Antibody Fv mutations against an HTH cro/C1-type domain

A phenylalanine among charged helical residues marked the binding site on the target, an HTH cro/C1-type domain-containing protein from Eubacteriales. All structures and outcomes here were computed, and none was verified by experiment.

Target: MIIYKDVFDKMKRNGYSTALIRKEKLIPEGSLQNIRDGKLVNLKTIDTICRLSGCRIEELIEYVPDEPIDGSGDICVNRRKE

Starting Fv: VH: EVQLQESGPGLAKPSQTLSLTCSVTGSSVTKDDWNWIRKFPGNKLEYMGYITYSGNTYYNPSLKSQISITRDTSKNHYYLQLNSVTTEDTATYYCAREDIFTDLFDVWGTGTTVTVSS VL: DIVLTQSPASLPVSLGQRATISCRASKSFTLLGRYVVHWYQQKPGQPPKPLIYLDSNLASGVPARFSGSGSGTDFTLNIHPVEEEDAATYYCQHFFYAPYTFGGGTKLEIK

This is the structural model for those sequences.
């Protein structure tokens, strides 16, 4: 699953409070509600959040496997393993 | 419904560490952002800082060397610690929930008054 | 830091009249060139309670005689008609970036 990592706070610390974002319609209200509820948004919204927060995408979202990923024989390396 | 209640000592002495607790019911401290605000004699409000749902903190720069905000998710509490208090820290201390859609402090505790005196 | 200056500090008003409370932000520059404020009401012996959010939206349970407006760095809270229960201290607050500061307060007194 994809989780959001304090994205409202990160935008707010960069001068884009949720109140301002909503008033100026910088992100659609439905997308803000999805983020609040932990639901997915499109990549255009993620791009906007990066611009408003000044953060890289890896600081804003994280993939958390629903099941443990065994790295044996896999093409991709699971960086969450120690 | 969400309710907040502060608790702590009514009295502290200068140079002591002040420790306050906010007990949260009706919601989880892991779901919202949680703030501390104080009101001085003379009715001036000062924003102190917050802890986010994930445990990240922000402190007012004027308090940065004195303040710590922590939480205990199992008790559903969050805490204020203020080191090296002076008589100027005499205030009514409030905890408040922040609605992340409006940035409004929509639920406040009843407040706890702390007097710092010799 | 953003300083919010409220005026007046004390506002005596007769029942049924209009009360007007001003809040001014010290800086006009953000990426969008404006601020948005909230308003809180605090009666003696009670915590502050939300009154108006996003300049002009009434918080839950707030009567329509309260209204807010503003643009740029200048914001206004209006109460019309003033009722006896409105005797309180009123605070504006910004939240564009930390620290989130409050105005100095305006004490509304019924004459």
């Amino acid at each position: 699953m994809i989780i959001y990592k304090d994205v409202f706070d990160k935008m707010k610390r960069n001068g884009y409070s949720t109140a301002l974002i909503r008033k100026e319609k910088l992100i659609p209200e439905g997308s803000l509600q999805n983020i609040r509820d932990g639901k997915l948004v499109n990549l255009k919204t993620i791009d906007t959040i990066c611009r408003l927060s000044g953060c890289r995408i890896e600081e804003l979202i994280e993939y958390v496997p629903d099941e443990p990923i065994d790295g044996s024989g896999d093409i991709c390396v699971n960086r969450r393993k120690e | 419904e969400v309710q907040l209640q502060e608790s702590g000592p009514g009295l502290a002495k200068p140079s002591q560490t002040l420790s306050l607790t906010c007990s949260v019911t009706g919601s989880s401290v892991t779901k919202d952002d949680w703030n501390w605000i104080r009101k001085f004699p003379g009715n001036k409000l000062e924003y102190m800082g917050y802890i986010t749902y994930s445990g990240n903190t922000y402190y007012n720069p004027s308090l940065k060397s004195q303040i710590s905000i922590t939480r205990d998710t199992s008790k559903n509490h969050y805490y204020l610690q203020l080191n090296s208090v002076t008589t100027e820290d005499t205030a009514t201390y409030y905890c408040a929930r922040e609605d992340i859609f409006t940035d409004l402090f929509d639920v406040w505790g009843t407040g706890t008054t702390v007097t710092v005196s010799s | 830091d953003i300083v919010l200056t409220q005026s007046p500090a004390s506002l005596p008003v007769s029942l049924g009249q209009r009360a007007t409370i001003s809040c001014r932000a010290s800086k006009s520059f953000t990426l969008l060139g404006r601020y948005v404020v909230h308003w809180y009401q605090q009666k003696p012996g009670q915590p502050p309670k939300p009154l108006i959010y996003l300049d002009s939206n009434l918080a839950s349970g707030v009567p329509a005689r309260f209204s807010g407006s503003g643009s740029g760095t200048d914001f206004t809270l209006n109460i019309h008609p003033v009722e006896e229960e409105d005797a309180a201290t009123y605070y504006c607050q910004h939240f564009f970036y930390a620290p989130y500061t409050f105005g100095g307060g305006t004490k509304l007194e019924i004459k």

Numbering ran sequentially along each chain. Binder residues are marked heavy or light, and the rest are the target's. Each round mutated the template, the best design so far.

Round 1. Heavy S to R at position 54 was paired with light L to V at position 32. The serine had hydrogen-bonded to D6, and the leucine had rested on L20 and E24. The variant seemed, in the model, to bind less strongly than the template. Its placement was uncertain, so neither mutation could be singled out.

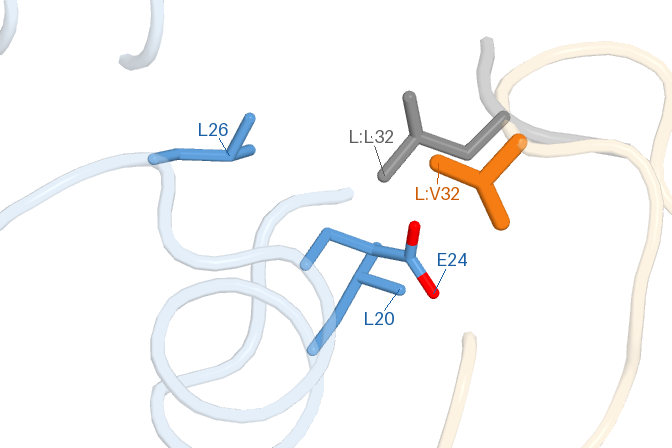
Light L to V at position 32 near L20, E24 and L26, with the old side chain gray, the new one orange and target residues blue. Throughout, dashed lines are the polar contacts of just the one model drawn; the text counts only contacts that most of the models share.

Round 2. Heavy T to N at position 52 replaced a threonine that hydrogen-bonded to D6 and lay against D9. The complex was predicted to hold about as tightly as the template's, which stayed. Asparagine kept the D6 bond, and a new one from heavy Y53 perhaps offset the lost D9 contact.

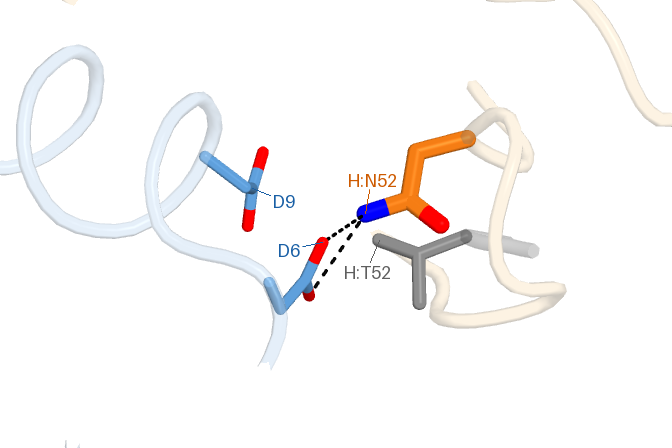
Heavy T to N at position 52, with D6 and D9.

Round 3. Heavy F to L at position 101 removed a CDR-H3 ring lying against L32, Q33 and R36, its backbone bonded to R22. Predicted affinity improved, making this the template. Leucine kept those contacts and also reached F8, suggesting that a branched, nonpolar side chain fitted the pocket better.

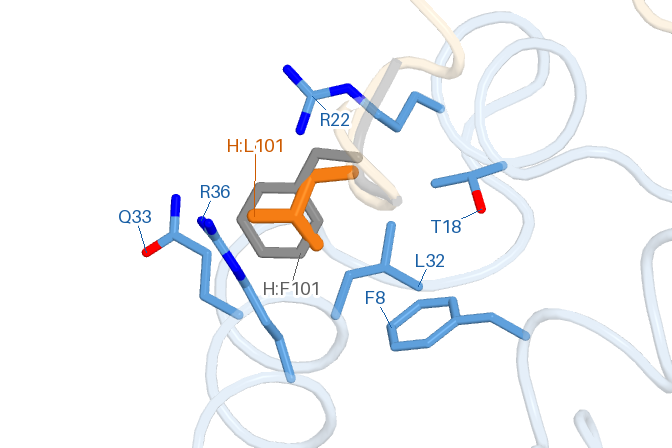
Heavy F to L at position 101, with F8, R22, L32, Q33 and R36.

Round 4. Heavy Y to S at position 50 accompanied heavy L to G at position 101. The tyrosine had hydrogen-bonded to D9 and touched K12, while the leucine had filled the F8 pocket. Modelled binding appeared far weaker than the template's. No reliable arrangement emerged, plausibly because both mutations stripped away interface bulk.

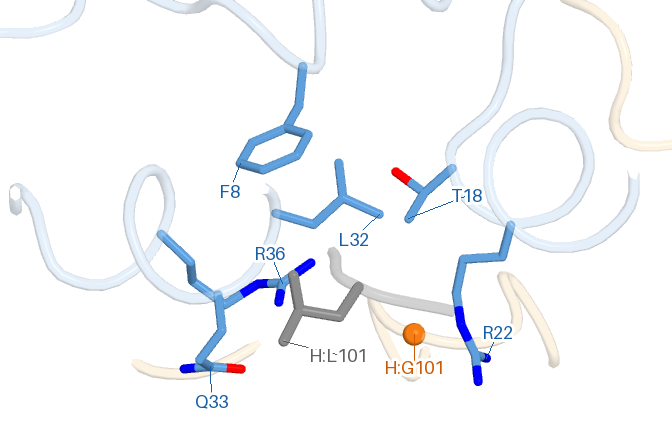
Heavy L to G at position 101, with F8, L32 and R36.

Round 5. Heavy Y to R at position 53 came with light F to W at position 95. The tyrosine had only grazed D6 and V7, and the phenylalanine's backbone had bonded to S17. The computed complex was tighter and became the template. Arginine reached the R36 backbone, tryptophan lay along K12, and heavy T52 bonded to D6, although heavy D33 lost its K12 salt bridge. Either mutation could have supplied the gain.

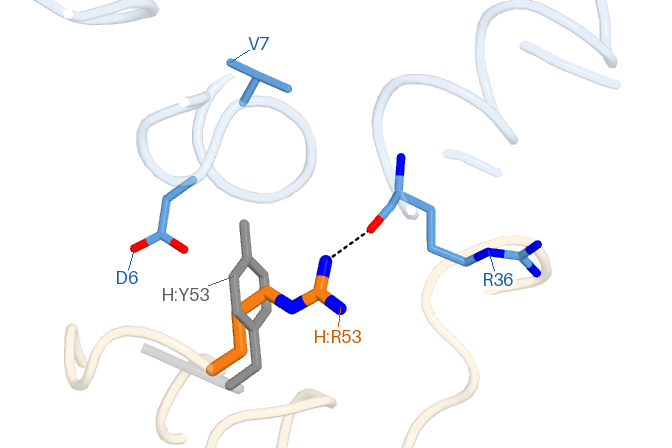
Heavy Y to R at position 53, with D6, V7 and R36.

Round 6. Heavy Y to F at position 50 joined light Y to F at position 100. Both tyrosines had touched K12, and the heavy one had hydrogen-bonded to D9 and R13. Predicted affinity declined sharply. The complex could not be placed reliably, perhaps because phenylalanine lacks the hydroxyl that suits these charged neighbours.

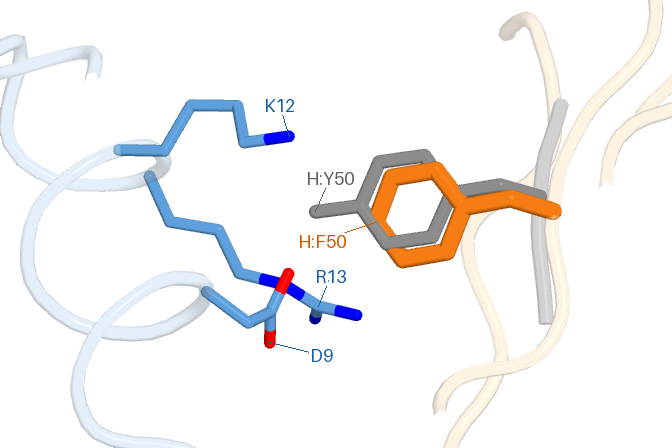
Heavy Y to F at position 50, with D9, K12 and R13.

Round 7. Heavy L to F at position 101 exchanged the leucine contacting F8, L32 and R36 for the original ring. The variant was predicted to bind less strongly than the template. The ring touched R22 and Q33 but again missed F8, and heavy R53 lost its R36 bond, supporting leucine as the better fit.

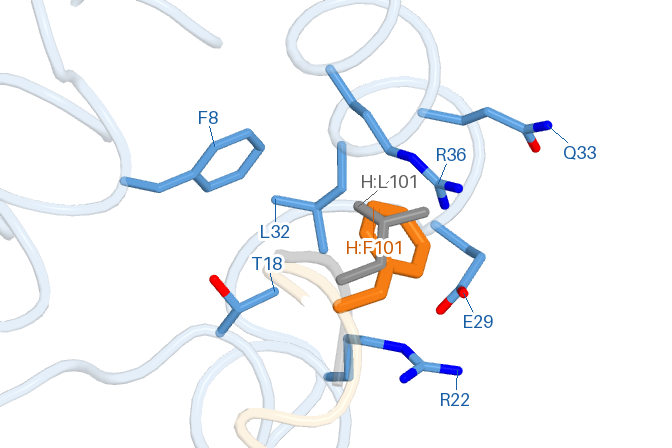
Heavy L to F at position 101, with F8, R22, L32, Q33 and R36.

Round 8. Heavy R to S at position 53 and heavy L to V at position 101 shortened the arginine bonded to the R36 backbone and the leucine beside F8. The modelled complex was much looser than the template's. Its geometry was uncertain, but both replacements may have been too short to reach their partners.

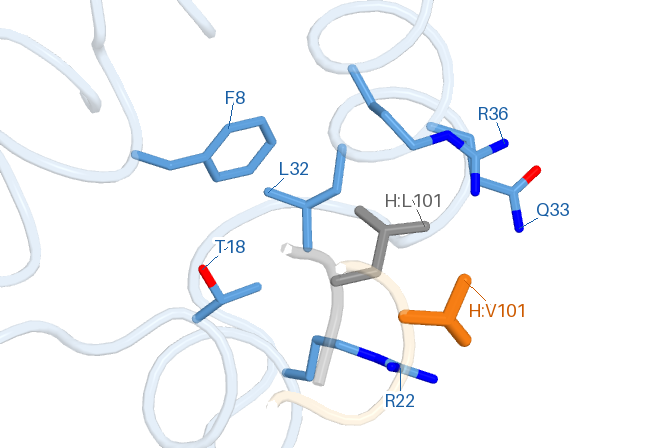
Heavy L to V at position 101, laid onto the earlier design's pose, with F8, L32 and R36.

Round 9. Light Y to F at position 100, this time alone, took the hydroxyl from a ring resting on K12. Computed affinity fell. Phenylalanine made no lasting target contact, so the hydroxyl probably helped seat the ring. The milder loss than in round 6 suggested that the heavy Y50 hydroxyl mattered too.

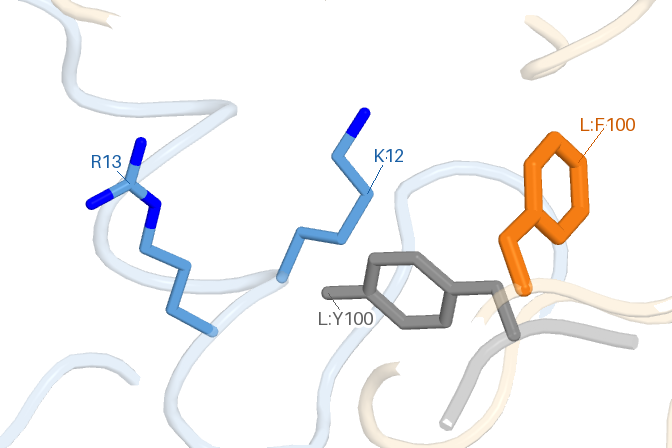
Light Y to F at position 100, with K12 and R13.

Round 10. Heavy I to T at position 100 was combined with light L to Y at position 54. The isoleucine had contacted F8 and R36, its backbone bonded to T18, and the leucine had touched A19. Binding looked far weaker than the template's in the prediction. No dependable structure resulted, leaving polarity beside F8 and crowding at A19 as possible causes.

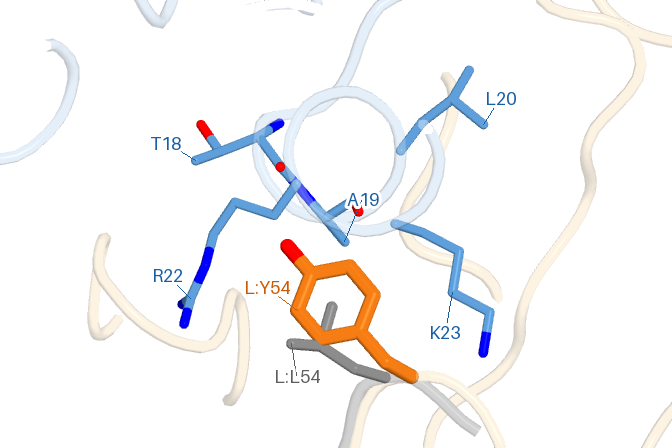
Light L to Y at position 54, laid onto the earlier design's pose, with A19, R22 and K23.

Round 11. Heavy N to G at position 56 went with heavy Y to W at position 58. The asparagine had hydrogen-bonded to D6, and the tyrosine had brushed R13. The complex was expected to be far less tight than the template's. Glycine scarcely reached D6 and tryptophan still only brushed R13, making the lost bond a likely, though not isolated, cause.

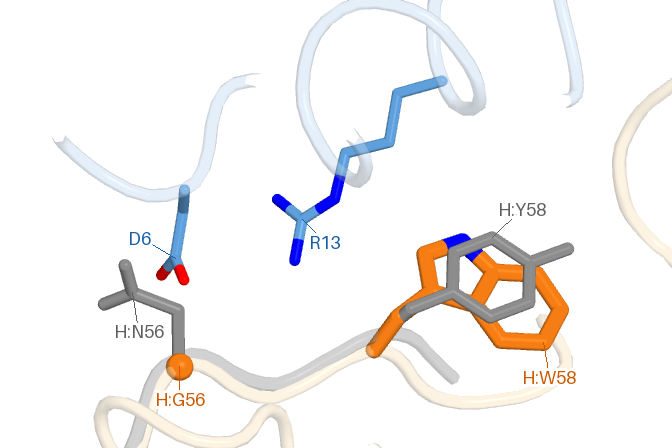
Heavy N to G at position 56 and Y to W at position 58, with D6 and R13.

Round 12. Light V to A at position 36 trimmed a valine nestled against A19, L20 and K23. Predicted affinity declined. Alanine only skimmed K23, apparently leaving the nonpolar patch on this helix less well covered.

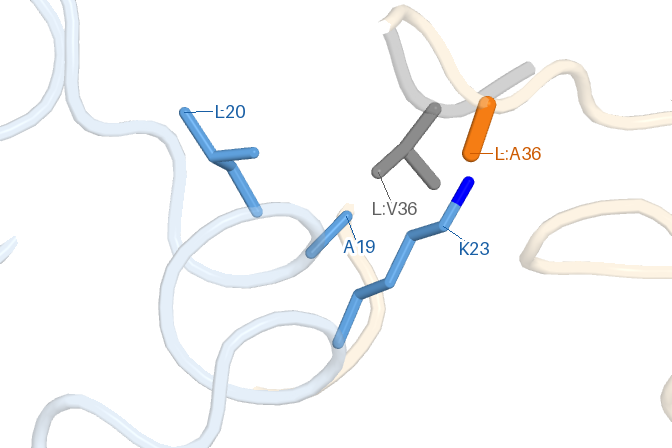
Light V to A at position 36, with A19, L20 and K23.

Round 13. Heavy D to N at position 33 neutralized an aspartate in marginal contact with K12. The variant seemed to bind more strongly in the model and became the template. Asparagine remained just as peripheral, while heavy D103 gained contacts with S17 and A19. The contacts did not clearly explain the improvement.

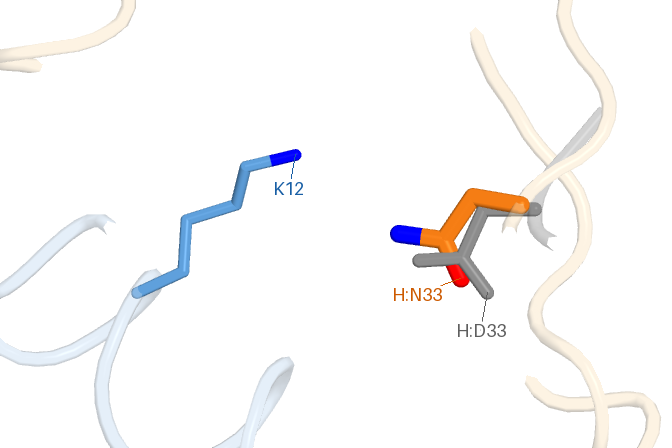
Heavy D to N at position 33, with K12.

Round 14. Heavy L to K at position 101 accompanied light Y to F at position 53. The leucine had contacted F8, L32 and R36, whereas the framework tyrosine had no persistent target contact. The predicted complex was much looser than the template's. Lysine kept only the R22 backbone bond, and light F53 stayed clear of the target. A positive charge probably suited this greasy, arginine-flanked pocket poorly.

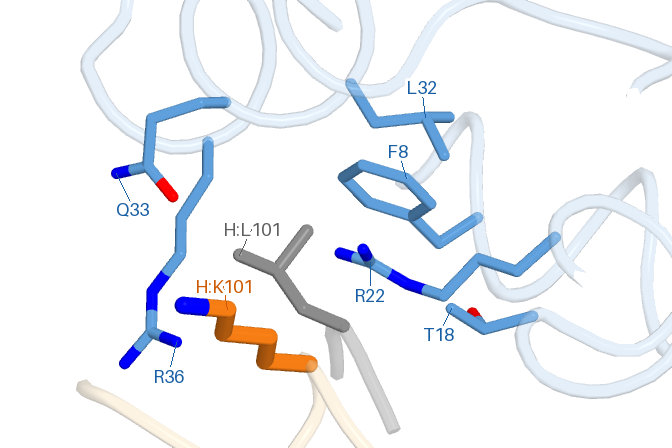
Heavy L to K at position 101, with F8, R22, L32 and R36.

Round 15. Heavy K to S at position 31 came with heavy D to N at position 103. The lysine had made no lasting contact, while the aspartate had hydrogen-bonded to S17 and the T18 and A19 backbone. Computed affinity improved, and both mutations entered the template. Asparagine kept the backbone bonds but lost S17, heavy S31 stayed off the target, and the heavy S54 backbone gained a D6 bond. A neutral amide may have been easier to bury, but the mutations were not separated.

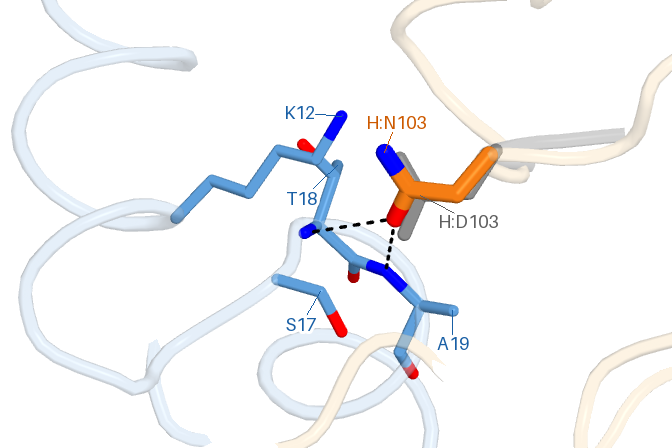
Heavy D to N at position 103, with S17, T18 and A19.

Round 16. Heavy Y to L at position 58 joined heavy T to R at position 102. The tyrosine had no stable contact, and the threonine had grazed A19 and R22. Modelled binding appeared far weaker than the template's. The arrangement was unresolved, though arginine beside R22 could have brought repulsion.

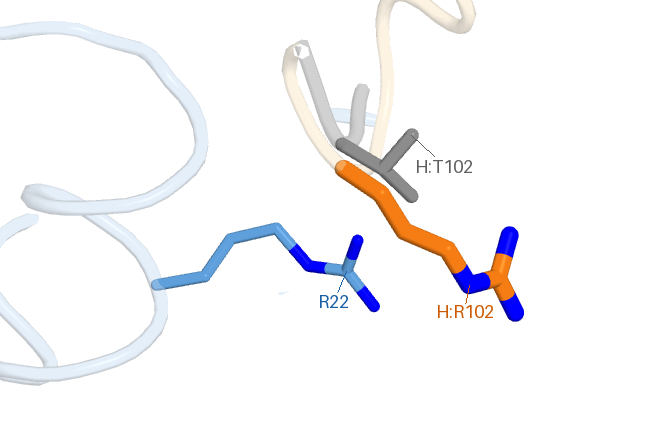
Heavy T to R at position 102, laid onto the earlier design's pose, with R22.

Round 17. Heavy I to P at position 100 replaced the isoleucine touching F8, R36 and the backbone of T18. The computed complex was far less tight than the template's. Proline retained those contacts, but heavy R53 lost its R36 bond and heavy S54 its backbone bond to D6. Its rigid ring may have shifted the fit, although the contacts hardly explained so large a loss.

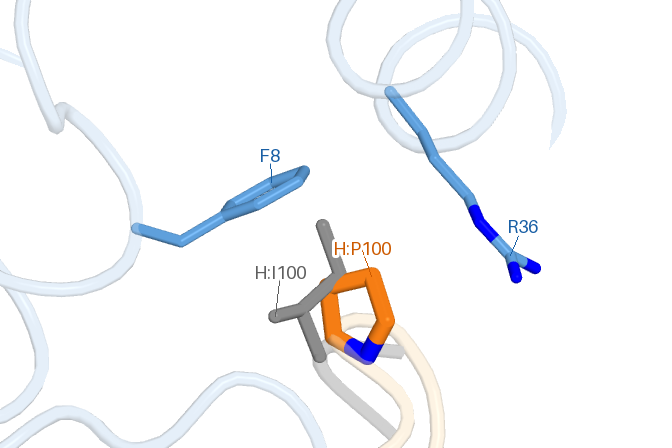
Heavy I to P at position 100, with F8 and R36.

Round 18. Light Y to F at position 97 altered a tyrosine without a consistent target contact. Predicted affinity held roughly steady, and the template stayed. Phenylalanine settled against G15, apparently adding little.

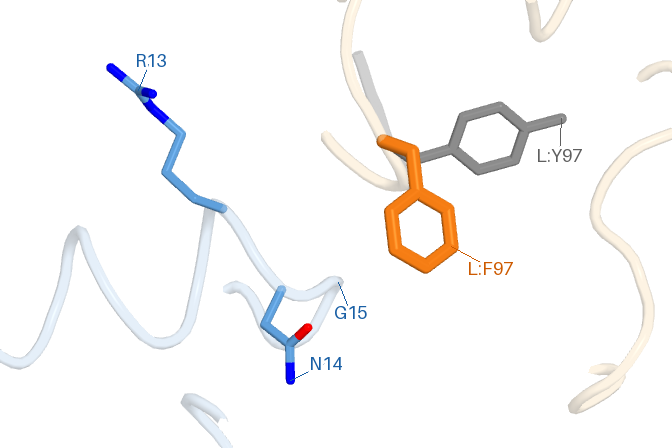
Light Y to F at position 97, with R13, N14 and G15.

The best design came from round 15 and was predicted to bind far better than the start, with a confidently modelled interface. It carried heavy S31, N33, R53, L101 and N103, and light W95.

Final Fv: VH: EVQLQESGPGLAKPSQTLSLTCSVTGSSVTSDNWNWIRKFPGNKLEYMGYITRSGNTYYNPSLKSQISITRDTSKNHYYLQLNSVTTEDTATYYCAREDILTNLFDVWGTGTTVTVSS VL: DIVLTQSPASLPVSLGQRATISCRASKSFTLLGRYVVHWYQQKPGQPPKPLIYLDSNLASGVPARFSGSGSGTDFTLNIHPVEEEDAATYYCQHWFYAPYTFGGGTKLEIK

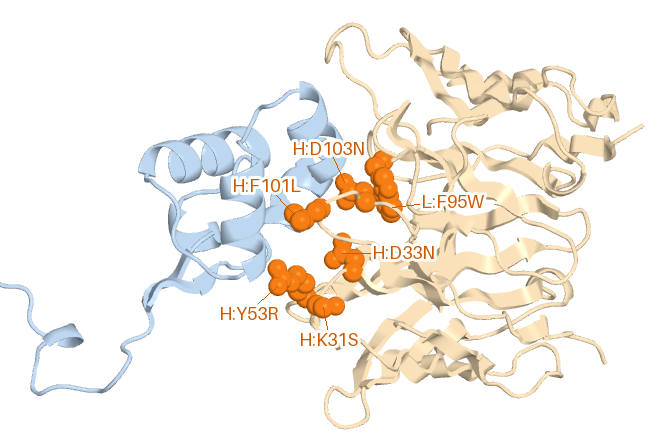
The final complex, target pale blue and binder pale orange, with side chains differing from the start as orange spheres.

The predictions favored branched, nonpolar heavy I100 and L101 at the pocket formed by F8, L32 and R36, and light V36 over A19 and L20. Around D6 and D9 they favored hydrogen-bond donors: heavy Y50, T52 (or asparagine), S54 and N56. K12 suited aromatic neighbours, including light W95 and Y100. Neutral heavy N33 was preferred to aspartate, while heavy R53 and N103, each introduced in a pair, bonded to target backbone. Salt bridges, never tested by mutation, joined heavy E98 to K12, heavy D99 to R36, light R34 to E24 and light D55 to K23.

The predictions argued against proline at heavy 100, phenylalanine at heavy 101 or light 100, and alanine at light 36. Paired mutations also cautioned against charge or small side chains at heavy 101, and against removing the donors at heavy 50 and 56.